Side-chain swaps in a minibinder against an XRE family transcriptional regulator

The target is an XRE family transcriptional regulator, with the sequence: MNKKLLRSEMILHDDTNSTLANALGISPQSLSSKMNETNGAEFTQKEISKIRARYSLTDEKVIAIFFTASVS

The starting minibinder has the sequence: NPEETEEELMEEGVDFVIRTLREVDEEQGGSAYLSLSPEELEEVKEQLREAWRTNPTFKSIVLSALKRARAQQ

The two are predicted to dock like this:
Amino acid sequence: MNKKLLRSEMILHDDTNSTLANALGISPQSLSSKMNETNGAEFTQKEISKIRARYSLTDEKVIAIFFTASVS
Amino acid sequence: NPEETEEELMEEGVDFVIRTLREVDEEQGGSAYLSLSPEELEEVKEQLREAWRTNPTFKSIVLSALKRARAQQ
């Protein structure tokens, strides 16, 4: 996932880790782990849907934030 | 195109995602998807094909975006 792009959406919507975590029903520590991919932590489909609705994300932004590919 | 196969649709979706990721790189000053070798590009495409086949949420989002793009031609 693209942490930088998600963080910029949070700033635009006046969210902190605490306020977004509360909106998702998770702890701030769980949110931080998912954003940093600690131990392979990922956002669930429900969490992605909540973030999409909260920020009114276009399909393109959802793809760019959550559905990135990587090269070795 | 009413004769488009599932594989042709998947390939169009994969290409759309790559274009989208490249546009985001340009907007943010990144280069992760702008300077791919042919081998690296194929690795990215195969990862996206696997996601299309195994992740219904990814497929649904990409199909929705493709449908919207086609309607605006």
């Amino acid at each position: 996932m693209n942490k930088k792009l998600l963080r910029s959406e949070m700033i635009l919507h006046d969210d902190t880790n605490s306020t977004l975590a509360n909106a998702l029903g998770i702890s701030p520590q769980s949110l931080s782990s998912k954003m940093n991919e600690t131990n392979g932590a990922e956002f669930t489909q429900k969490e992605i849907s909540k973030i999409r609705a909260r920020y009114s994300l276009t399909d393109e932004k959802v793809i760019a934030i959550f559905f990135t590919a990587s090269v070795s | 195109n009413p004769e488009e196969t599932e594989e042709e649709l998947m390939e169009e979706g994969v290409d759309f995602v790559i274009r989208t990721l490249r546009e985001v790189d340009e907007e943010q000053g990144g280069s992760a998807y702008l300077s791919l070798s042919p081998e690296e590009l194929e690795e990215v495409k195969e990862q996206l094909r696997e996601a299309w086949r195994t992740n219904p949420t990814f497929k649904s989002i990409v199909l929705s975006a493709l449908k919207r793009a086609r309607a605006q031609q």

All structures and binding effects described here come from computation rather than experiment.

The first design carries T20V/V24T in binder helix 1 and ranks better than the start. Val20 keeps the threonine's contacts with target Glu60 and Ile63, while Thr24 replaces valine against target Ala64. Trading a hydroxyl for a methyl beside the nonpolar Ile63 may account for the gain, though neither swap is tested alone. Both enter the running best.

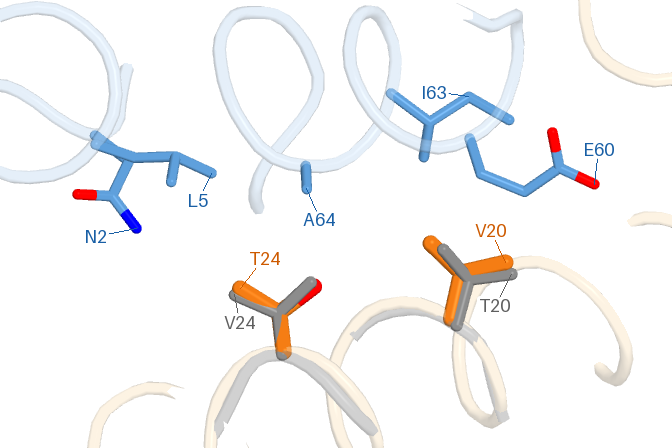
T20V/V24T near target Glu60, Ile63 and Ala64, with old side chains in gray, new ones in orange and target residues in blue. Dashes in these pictures mark polar contacts in a single prediction; a bond that most other predictions lack is treated as absent in the text.

With Q47Y/I61P, predicted affinity is far lower. In the running best, Gln47 of helix 2 hydrogen-bonds to the backbone of target Ser70, and Ile61 of helix 3 lies against target Asp59, Ile63 and Phe67. The variant cannot be placed reliably on the target. Proline may disrupt helix 3, but the tyrosine could also contribute.

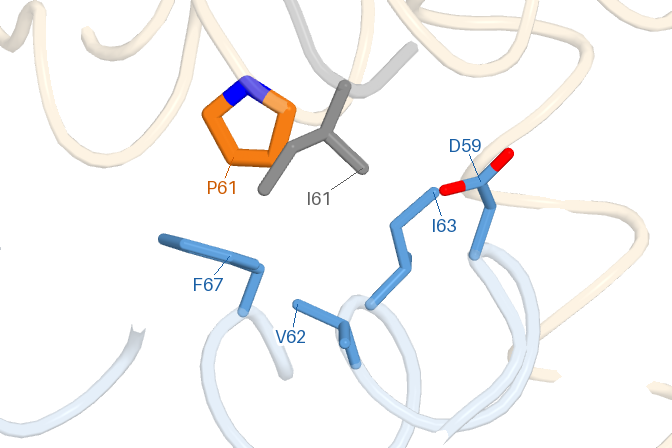
I61P with target Asp59, Val62, Ile63 and Phe67.

T57L, in helix 3, is predicted to improve binding. Thr57 meets only target Gln45, forming a hydrogen bond. Leucine gives up that bond but still touches Gln45 and reaches target Ile48 and Phe67, while binder Ile61 shifts from Phe67 to target Val62. Covering this hydrophobic patch appears to be worth more than the polar contact, and Leu57 is carried forward.

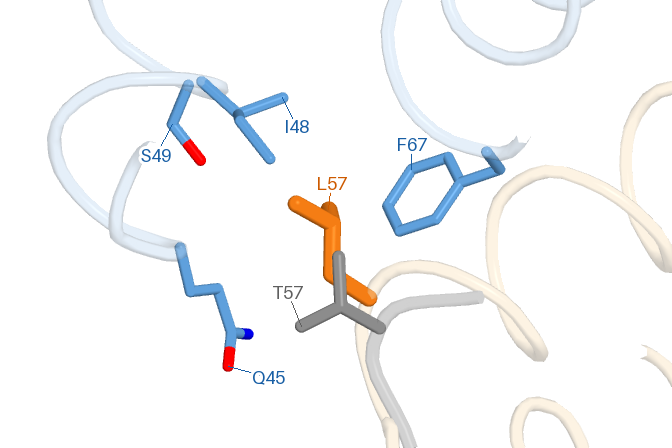
T57L with target Gln45, Ile48 and Phe67.

The V17Q/L57D design ranks far worse than the running best. Gln17 in helix 1 stays against target Ile63 and adds a hydrogen bond to the backbone of target Phe67. Asp57, however, retains only target Gln45. A carboxylate probably suits the hydrophobic patch poorly, and the added bond does not rescue the pair.

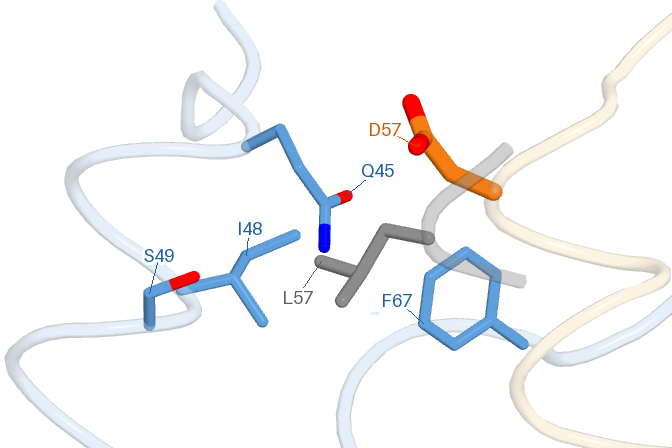
L57D with target Gln45, Ile48 and Phe67.

E40I/Q47F, both in helix 2, is predicted to be very harmful. Ile40 loses the glutamate's contact with target Val71. Phe47 still rests on target Ala69, but its ring cannot reproduce the glutamine's hydrogen bond to the Ser70 backbone. The exposed backbone of this target tail may favor polar partners.

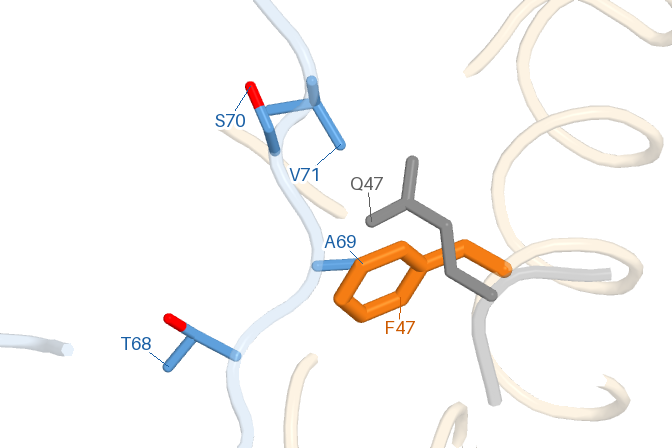
Q47F with target Ala69, Ser70 and Val71.

For Q47I/L57A, predicted affinity decreases sharply. Ile47 likewise keeps target Ala69 and forfeits the bond to Ser70, and Ala57 is too short to reach target Ile48 or Phe67. Binder Arg68 also comes close to the similarly charged target Arg52. Any of these changes could contribute to the decline.

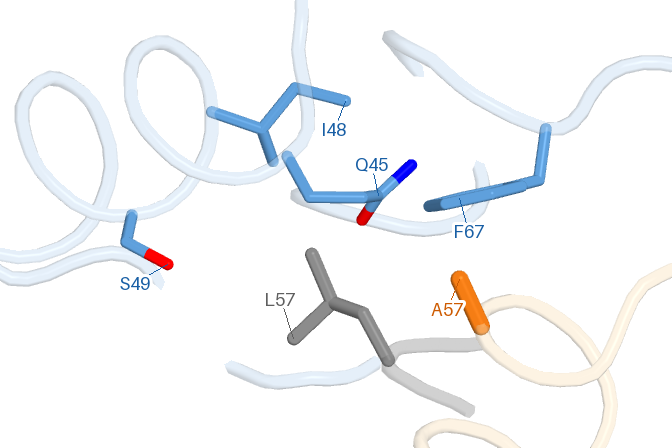
L57A with target Gln45, Ile48 and Phe67.

A design with L48V/A65Y ranks far worse. Leu48 in helix 2 only grazes target Phe67 and Ala69, and valine makes no lasting contact. In helix 3, Tyr65 touches target Glu60 as well as the alanine's partner Asp59, but binder Leu21 and Val62 lose target Thr68 and Ile63, respectively. The bulky ring or the shorter side chain at 48 may unsettle how the helices sit.

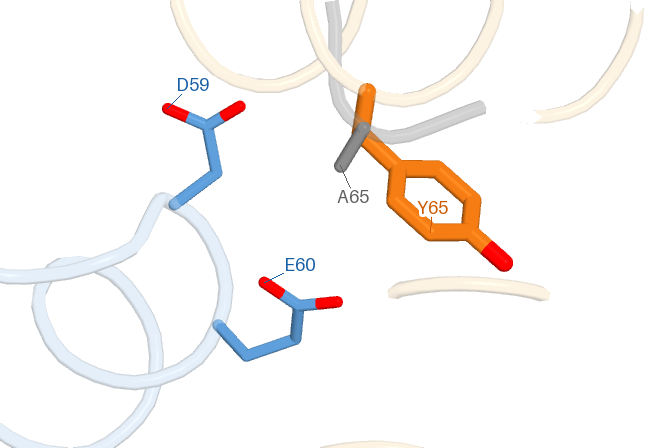
A65Y with target Asp59 and Glu60.

At the same positions, L48I/A65S is predicted to impair binding. Ile48 has no stable target contact, Ser65 just brushes target Asp59 and Ile63, and binder Val62 again parts from Ile63. The penalty is smaller than for the previous pair. Bulk at 65 cannot explain both results, whereas replacing Leu48 with a beta-branched residue might.

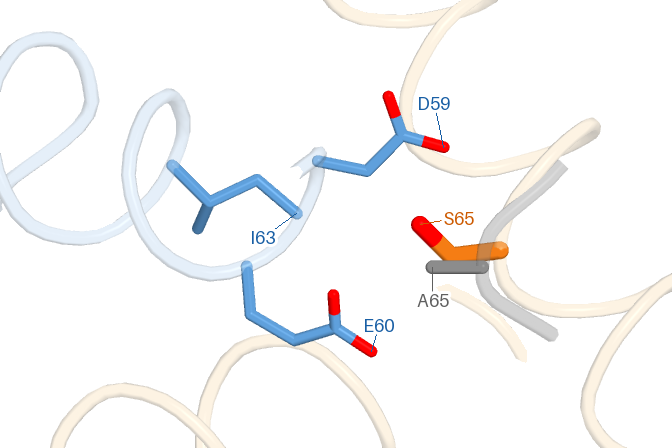
A65S with target Asp59, Glu60 and Ile63.

L21A/I61T gives a much lower predicted affinity. Ala21 in helix 1 still meets target Thr68, and Thr61 keeps target Asp59, Val62 and Ile63. Helix 2, however, loses contacts with the target tail, including the bond from binder Gln47 to Ser70. Both new side chains offer less hydrophobic surface, which may loosen the fit even though their partners are unchanged.

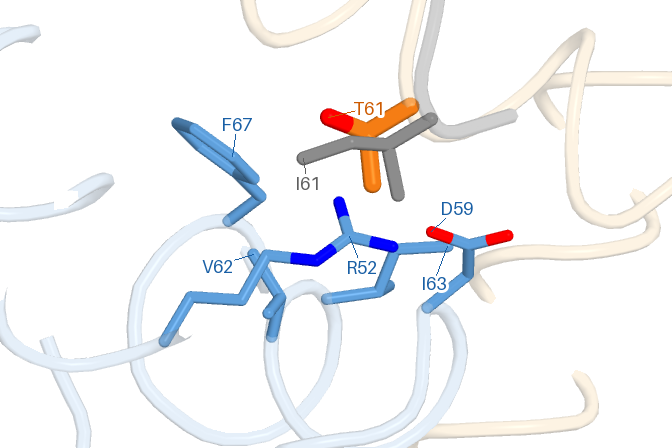
I61T with target Asp59, Val62 and Ile63.

The pair V17R/F58V is predicted to impair binding severely. Arg17 exchanges the valine's packing against target Ile63 for a hydrogen bond to the backbone of target Phe67. Val58 in helix 3 still touches Phe67, but without an aromatic ring of its own. Lost nonpolar packing plausibly outweighs the new bond, although the two swaps cannot be separated.

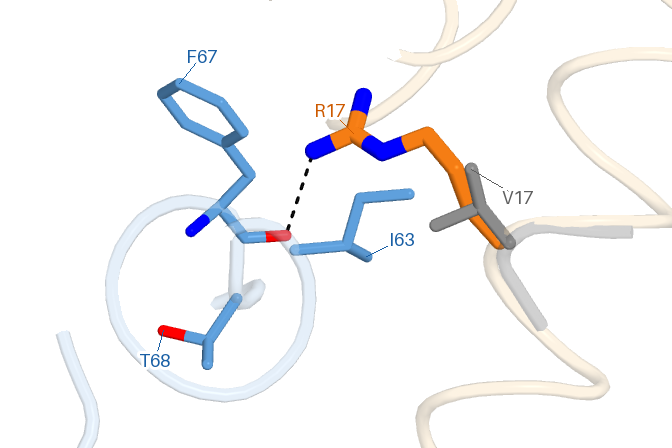
V17R with target Ile63, Phe67 and Thr68.

With E40Q alone, predicted affinity increases. Gln40 preserves the contact with target Val71 and adds a hydrogen bond to the backbone of target Ser72, while binder Tyr33 and Leu36 also close onto Val71. Unlike a carboxylate, the neutral amide can donate a hydrogen bond, which may suit the end of the target chain. Gln40 joins the running best.

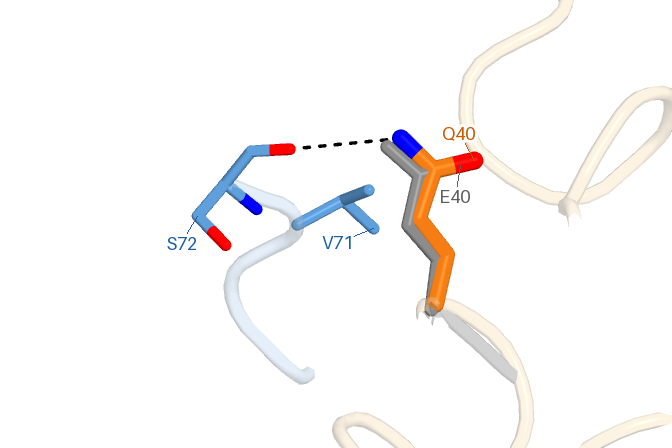
E40Q with target Val71 and Ser72.

L21A/E43R ranks far worse than this running best. Ala21 remains against target Thr68, but Arg43 in helix 2 loses the glutamate's hydrogen bond to target Ser72, and binder Gln40 lets go of both Val71 and Ser72. The charge reversal may release the tail, though L21A also appears in an earlier poorly ranked design and could share the blame.

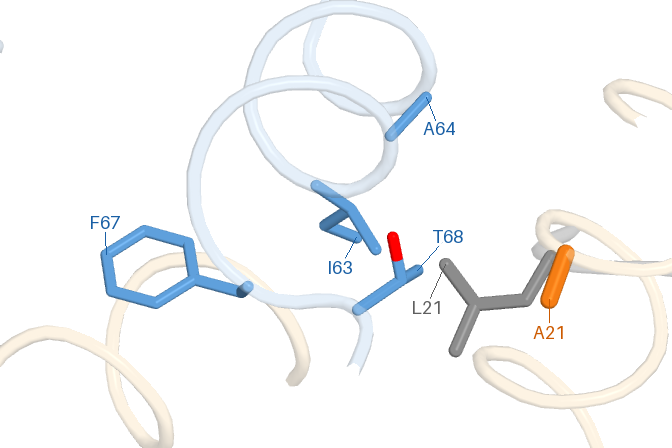
L21A with target Ile63, Ala64, Phe67 and Thr68.

Combining A32V with Q40L, as A32V/Q40L, is predicted to be strongly harmful. In the binder loop, Val32 turns a marginal contact with target Val71 into a fuller one. Leu40 also touches Val71 but cannot bond to the backbone of target Ser72. That loss is a plausible cause, although the loop may also tolerate valine poorly.

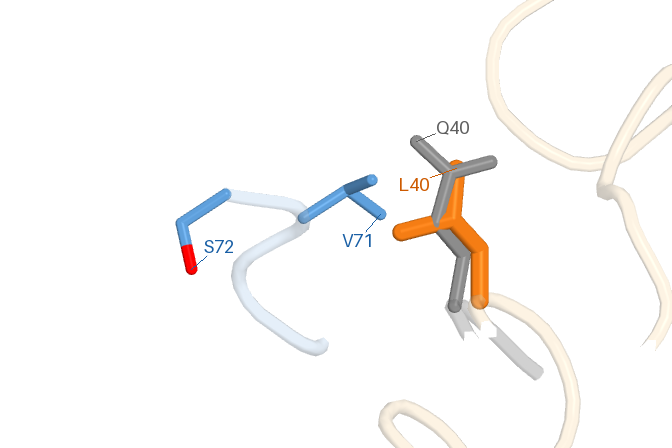
Q40L with target Val71 and Ser72.

The single swap I61R lowers predicted affinity greatly. Ile61 sits against target Asp59, Val62 and Ile63, whereas the arginine variant yields no dependable bound structure. A long, charged side chain presumably does not fit this largely nonpolar site, despite the nearby aspartate.

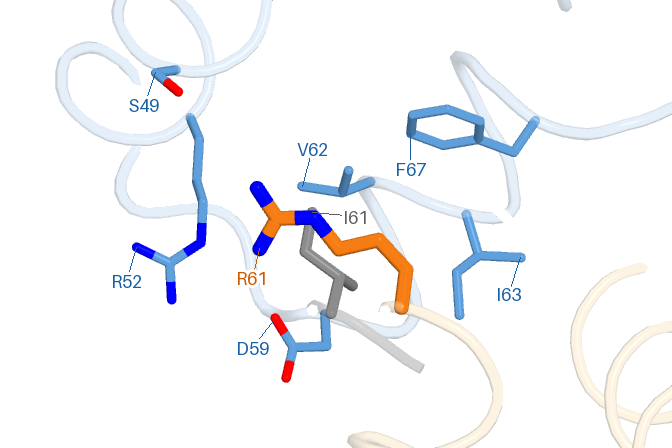
I61R with target Arg52, Asp59, Val62 and Ile63.

The L57T/S64K design ranks far worse. Returning to Thr57 gives up target Ile48 and Phe67, undoing a swap already predicted to help. Further along helix 3, Lys64 replaces the serine's hydrogen bond to target Asp59 with a salt bridge, but brings its positive charge near target Arg52. Repulsion there may add to the cost of the lost packing.

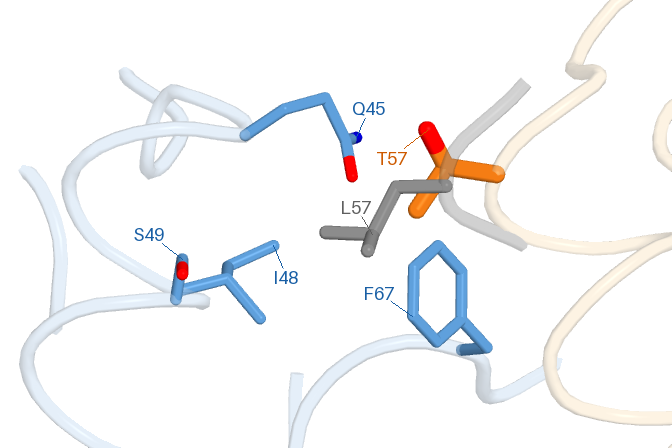
L57T with target Gln45, Ile48 and Phe67.

Y33S, in the loop after helix 1, is predicted to be highly harmful. Tyr33 hydrogen-bonds to the backbone of target Ala69 and lies against Ala69 and Val71, and serine sustains none of these contacts. Binder Leu21 also loses target Thr68, and Gln40 loses its bond to target Ser72. The tyrosine therefore seems to hold the tail in place for other binder residues.

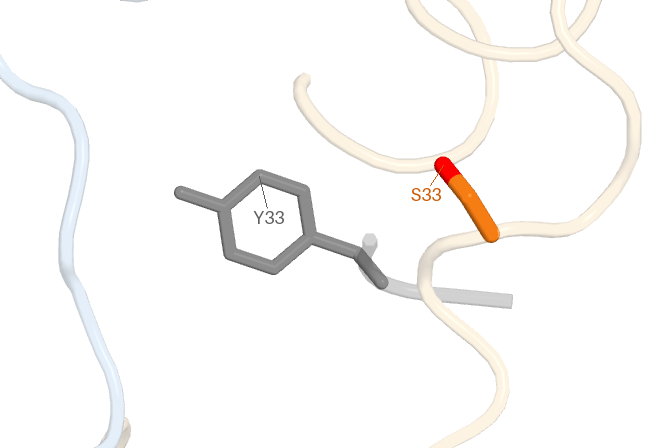
Y33S, with the old binder laid onto the new pose and no target residue close enough to be drawn.

With E12N/A51R, predicted affinity is higher. Position 12 in helix 1 has no persistent target contact before or after the swap. Ala51 in helix 2 has none either, but Arg51 reaches target Phe67 and hydrogen-bonds to the backbones of Phe67 and Thr68. Its long chain and guanidinium donors offer a likely explanation, although an indirect effect of Asn12 is not excluded. Both swaps are kept.

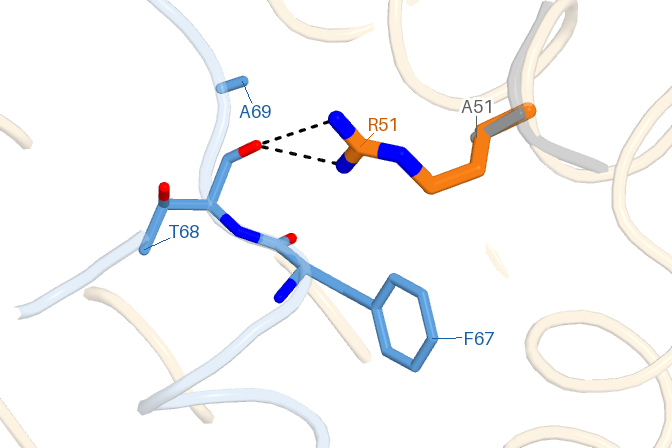
A51R with target Phe67, Thr68 and Ala69.

The best design overall carries E12N/T20V/V24T/E40Q/A51R/T57L, ranks far better than the start and has a confidently predicted interface. Its sequence is: NPEETEEELMENGVDFVIRVLRETDEEQGGSAYLSLSPEQLEEVKEQLRERWRTNPLFKSIVLSALKRARAQQ

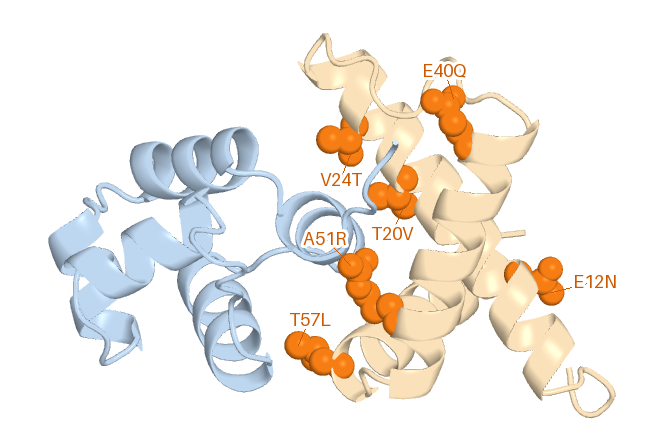
The whole final complex, with the target in pale blue, the binder in pale orange and side chains that differ from the start as orange spheres.

The predictions favor a binder that covers target Ile48, Val62, Ile63 and Phe67 with nonpolar side chains. Binder Leu57 and Ile61 have the clearest support, from single swaps, and Val17, Val20, Phe58 and Val62 complete this surface. At its edge, binder Ser64 and Arg68 supply polar partners for target Asp59, with Arg68 also pairing with target Glu60.

Along the target tail, from Phe67 to Ser72, the predictions favor side chains long enough to form hydrogen bonds, mostly to the backbone. Binder Tyr33 and Gln40 are supported individually, while the evidence for Glu43, Gln47 and Arg51 comes from paired swaps. The changes to avoid are small or polar residues at binder position 57, arginine at 61 and removal of the Tyr33 ring. Paired swaps also argue against proline or threonine at 61, purely hydrophobic residues at 40 and 47, and replacement of Leu21, Leu48 or Ala65. An added hydrogen bond or salt bridge does not compensate in the designs that also surrender hydrophobic packing.